# Side-chain changes in a minibinder against carbonic anhydrase

Target, carbonic anhydrase: MVSGKFGTVINCIDGRTQLPVSNWIKENYSVDYVDTITEPGPDKVFLEANIEKIEQIKSKILISIKAHNSTLIVIAGHHDCAANPISKDEHLIQIRTSISLIKSWNLPVKVMGLWVNDQWKVQLVDE

Starting minibinder, 63 residues: MVRVLITVAEAIIDEFENGRSGSPSKEFLEEALRNFRERAAQINPSERVLSLLRELERVVEAA

The site combined a nonpolar surface (target Leu47, Ala49, Ile51, Ile93 and Leu101) with charged residues, including target Glu48, Glu90 and Arg96. The binder covered it with two helices and their connecting loop. Its first helix supplied small side chains and a salt bridge from Glu15, and its second supplied Phe28 and Arg39.

All structures and outcomes here were computed, so they are plausible predictions that no experiment has checked. Each candidate was made from, and compared with, the best design so far, called the parent.

## The helix faces and the connecting loop

Thr7Val/Phe28Tyr underperformed the parent in silico. Binder residue 7 still lay against target Ser100 and Leu101, and the ring at 28 still met target Leu47, Glu90, Ile93 and Gln94. One mutation removed a hydroxyl and the other added one, but the unchanged contacts did not show which was costly.

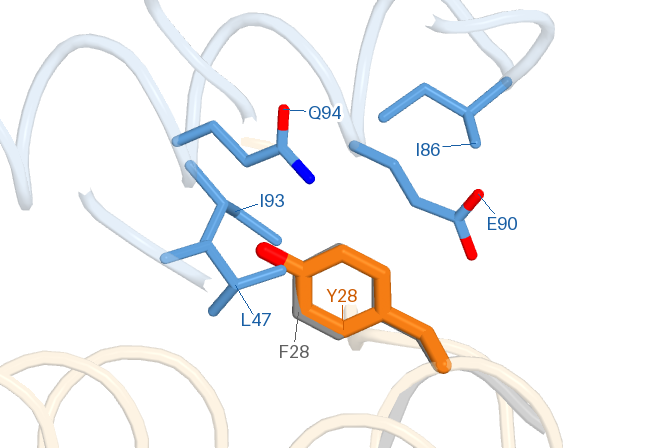
Phe28Tyr among target Leu47, Glu90, Ile93 and Gln94, with the old side chain gray, the new one orange and target residues blue. Dashes in these pictures mark polar contacts in a single prediction; the text goes by what most predictions agree on, which may be fewer bonds.

Ser21Lys left computed binding about level, and the parent was retained. The loop serine had hydrogen-bonded to target Arg96, whereas lysine only grazed target Asp89. That hydrogen bond therefore appeared dispensable.

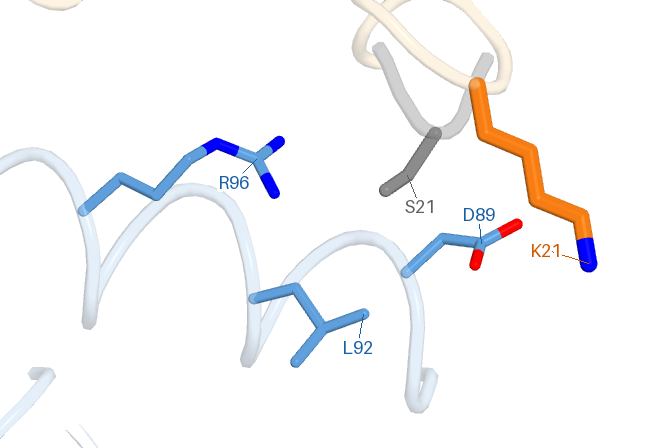
Ser21Lys with target Asp89, Leu92 and Arg96.

With Arg20Val, the modelled interaction got weaker. The loop arginine had rested against target Glu127 and hydrogen-bonded to its backbone, despite sitting near the like charge of target Arg96. Valine made no lasting contact. Losing arginine's reach apparently outweighed both the relief of repulsion and a new hydrogen bond from the binder's Ser25 backbone to target Glu90.

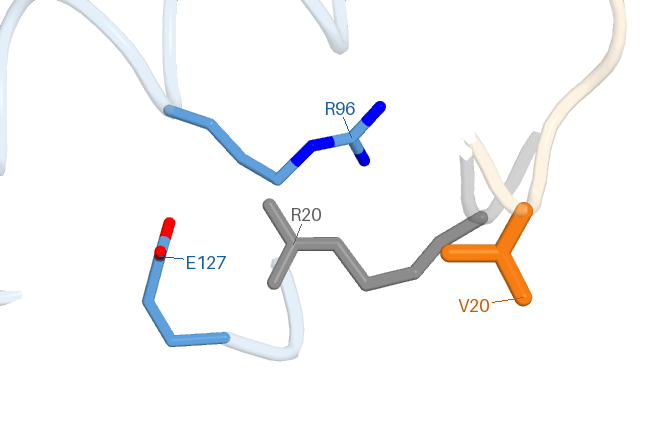
Arg20Val with target Arg96 and Glu127.

Val4Arg/Ser21Asp sent computed binding sharply down. The binder could no longer be placed reliably, so there were no new contacts to interpret. Its Val4 had nestled among target Ala49, Ile51 and Leu101, probably a poor setting for a long, charged side chain, although the aspartate in the loop may also have contributed.

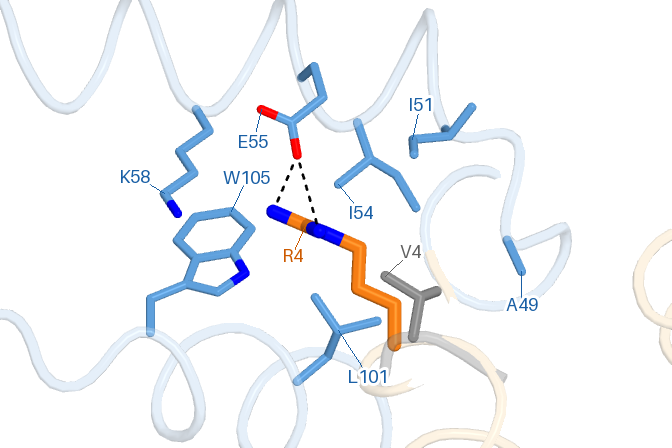
Val4Arg with target residues including Ala49, Ile51 and Leu101.

Val4Met/Leu5Ser weakened the modelled interaction. Methionine kept target Leu101 but exchanged Ala49 and Ile51 for Ile54, and binder Arg39 stopped packing against target Ala49. Binder residue 5 only brushed Ala49 before and after. The longer side chain at 4 may have fitted less well, or serine may have destabilized the first helix.

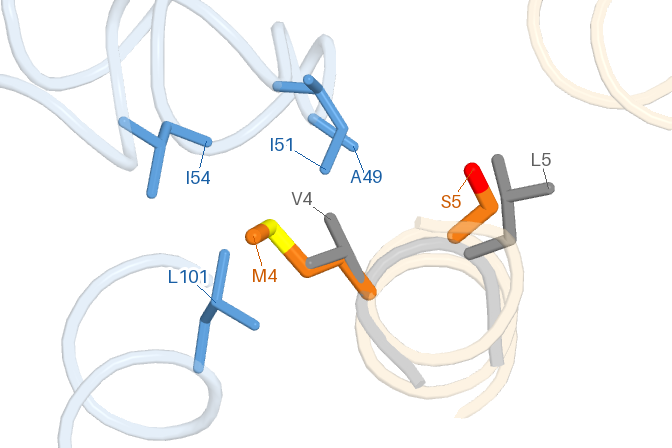
Val4Met/Leu5Ser with target Ala49, Ile51, Ile54 and Leu101.

Computed binding also fell with Phe28Ser. The phenyl ring had spanned target Leu47, Glu90, Ile93 and Gln94, while serine scarcely reached the surface. Binder Val4 lost target Leu101, and binder Arg39 lost its hold on target Ala49, suggesting that the ring helped seat both helices.

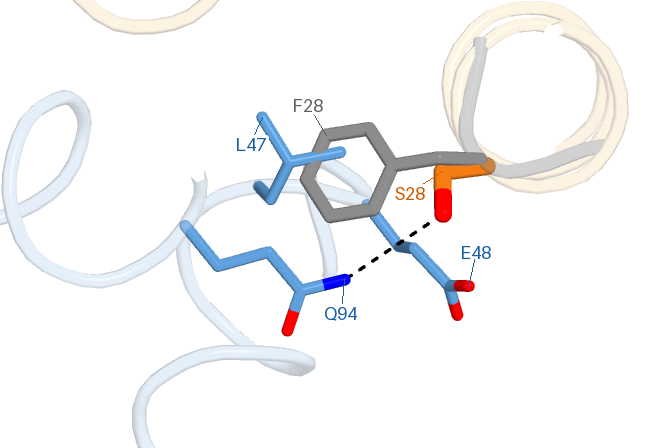
Phe28Ser near target Leu47, Glu48 and Gln94, with the old binder laid onto the new pose.

## Position 7 on the first helix

The Thr7Tyr candidate underperformed in silico. Tyrosine left target Ser100 and Leu101 for Ser104, perhaps because its ring was too large for threonine's place. New contacts from binder Ser25 to target Glu90 and binder Phe28 to target Ile86 did not compensate.

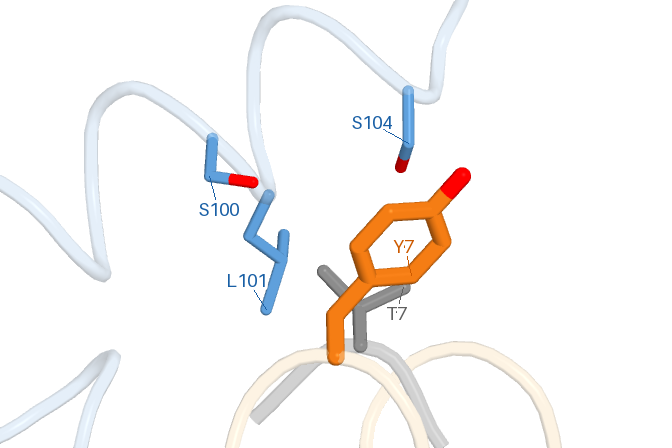
Thr7Tyr with target Ser100, Leu101 and Ser104.

Thr7Val alone strengthened the modelled interaction and became the parent. Valine met the same target residues as threonine, Ser100 and Leu101. It has nearly the same shape, with a methyl replacing the hydroxyl, which likely suited the nonpolar leucine better. This also pointed to Phe28Tyr as the liability in the first candidate.

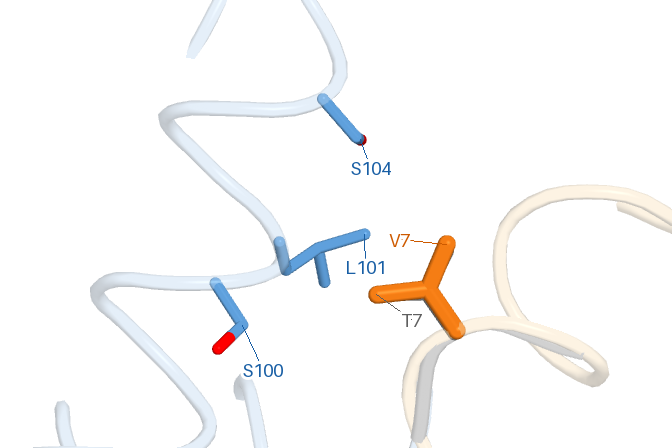
Thr7Val with target Ser100, Leu101 and Ser104.

## Around target Glu48, Ile93 and Arg96

Ser21Ala/Asn35Arg raised computed binding, and both mutations were carried forward. Alanine gave up the hydrogen bond to target Arg96. On the second helix, arginine lay against target Glu48 as asparagine had, now with a complementary charge, and binder Glu31 was no longer close to that like-charged residue. Binder Val7 gained target Ser104, while binder Arg20 lost its hydrogen bond to target Glu127. Neither mutation could be credited separately.

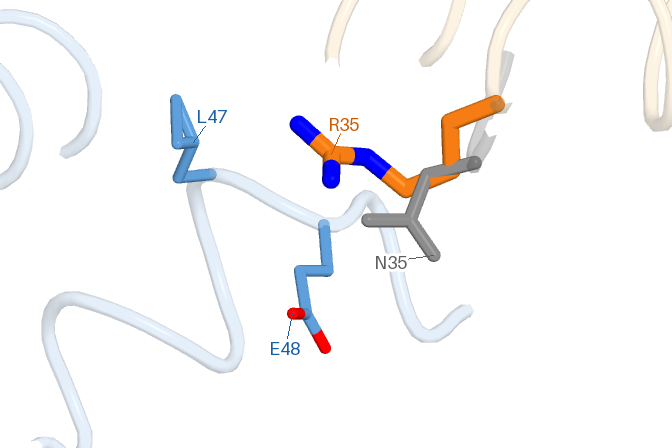
Asn35Arg with target Leu47 and Glu48.

Arg3Met/Phe28Tyr made the modelled interaction much weaker. Binder Arg3 had hydrogen-bonded to the backbone of target Ser104, which methionine's side chain could not do. Tyrosine kept the ring's neighbours, but binder Arg39 lost its hydrogen bond to the backbone of target Glu48.

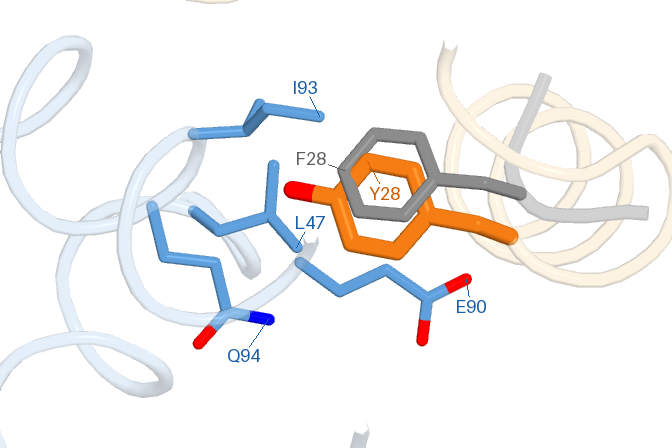
Phe28Tyr, from the Arg3Met/Phe28Tyr candidate, with target Leu47, Glu90, Ile93 and Gln94.

Phe28Tyr by itself also underperformed by a wide margin in silico, so the added hydroxyl was enough for a large loss. Both rings touched target Leu47, Glu90 and Ile93, leaving the result unexplained by contacts. One possibility was that the hydroxyl was shielded from water without finding a partner.

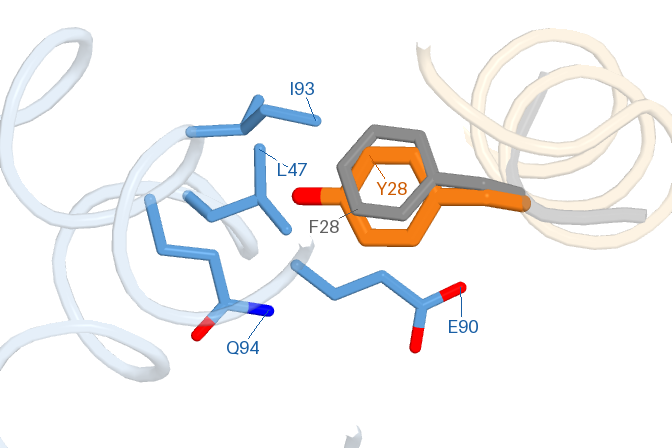
Phe28Tyr alone with target Leu47, Glu90, Ile93 and Gln94.

With Glu15Trp, computed binding dropped steeply. The first-helix glutamate had leaned on target Ile93 and formed a salt bridge with target Arg96, whereas the mutant had no dependable placement. Lost charge pairing, the bulk of the indole or both could have been responsible.

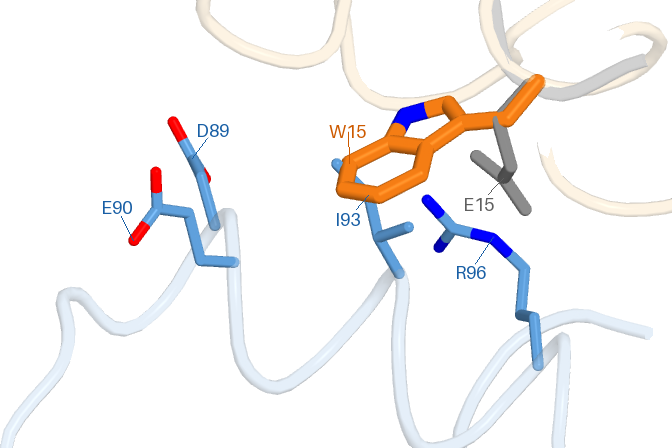
Glu15Trp laid onto the earlier design's pose, with target Asp89, Glu90, Ile93 and Arg96.

Val7Ile/Arg35Asn gave a weaker modelled interaction. Isoleucine retained target Ser100 and Leu101 but lost Ser104. The restored asparagine hydrogen-bonded to the backbone of target Glu48, yet binder Glu31 again sat near that acid. Either a poorer fit at 7 or renewed repulsion might have explained the decline.

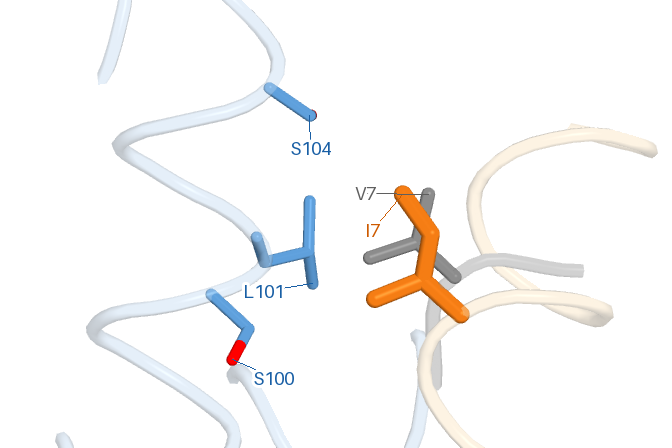
Val7Ile with target Ser100, Leu101 and Ser104.

Arg35Ala outperformed the parent in silico and replaced it. Alanine still touched target Glu48, so a positive charge was evidently unnecessary there. Binder Phe28 traded target Leu47 for Ile86, binder Arg39 settled against target Ala49, and the binder's Ser25 backbone bonded to target Glu90. A small, helix-favoring residue may have let the second helix sit more comfortably.

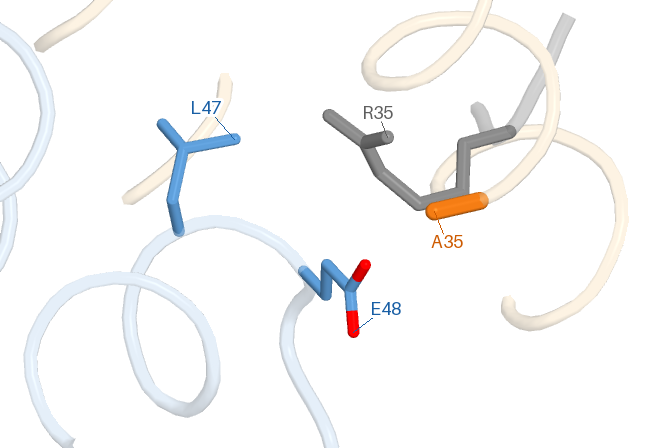
Arg35Ala with target Leu47 and Glu48.

## The loop and the margins of the first helix

Ala21Tyr lowered computed binding greatly. Alanine had only skimmed target Asp89 and Ile93, while tyrosine pressed against target Asp89, Leu92 and Arg96. However, the binder's Arg20 backbone lost its hydrogen bond to Arg96, and binder Val7 lost target Ser104. The ring may have gained local packing by displacing the rest of the binder.

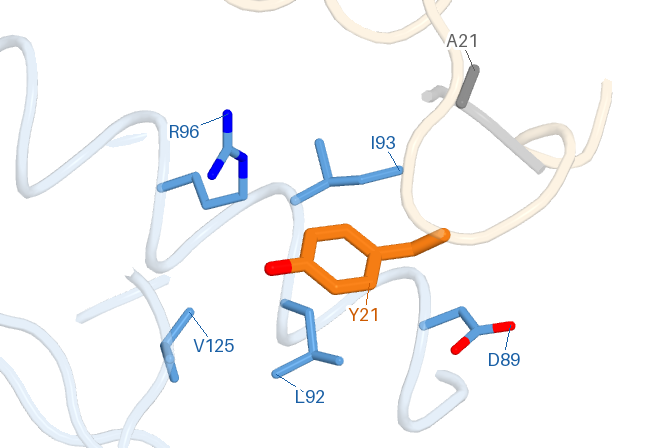
Ala21Tyr near target Asp89, Leu92, Ile93 and Arg96, with the old binder laid onto the new pose.

The modelled interaction grew stronger with Val2Asp/Ala9Met, and both were kept. Neither position made lasting contact with the target before or after. Elsewhere, binder Phe36 gained target Glu48 and binder Glu15 lost target Ile93, which offered no clear explanation. Aspartate near a helix's amino terminus can stabilize it, so an indirect effect was possible, but the mutations were not tested apart.

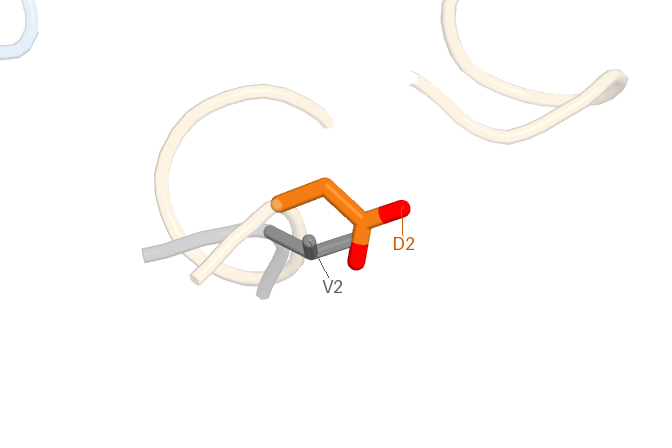
Val2Asp, with no target residue close enough to be drawn.

## The whole interface

The best design carried Val2Asp/Thr7Val/Ala9Met/Ser21Ala/Asn35Ala. It far outperformed the starting design in silico, and its interface was predicted with confidence.

Final sequence: MDRVLIVVMEAIIDEFENGRAGSPSKEFLEEALRAFRERAAQINPSERVLSLLRELERVVEAA

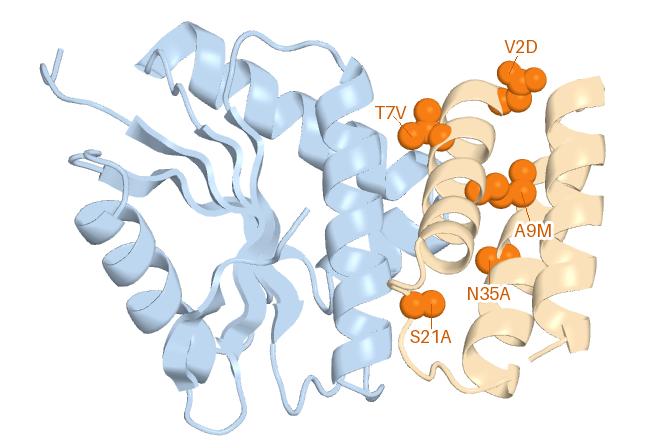
The final complex, with the target pale blue, the binder pale orange and side chains that differ from the start as orange spheres.

The predictions favored compact, nonpolar side chains on the binder's first helix: Val4 against target Ala49, Ile51 and Leu101, and Val7 against target Ser100, Leu101 and Ser104. On the second helix, they favored phenylalanine at 28 over target Ile93 and alanine at 35 beside target Glu48. Polar contacts framed this packing, with binder Glu15 pairing with target Arg96, and binder Arg20 and Arg39 reaching the target backbone at Glu127 and Ala49. Loop position 21 accommodated serine, alanine or lysine.

The predictions disfavored tyrosine at binder positions 7, 21 and 28, serine at 28, valine at 20 and tryptophan at 15. Longer or charged side chains at 4 also looked unfavorable, though they were tried only alongside other mutations.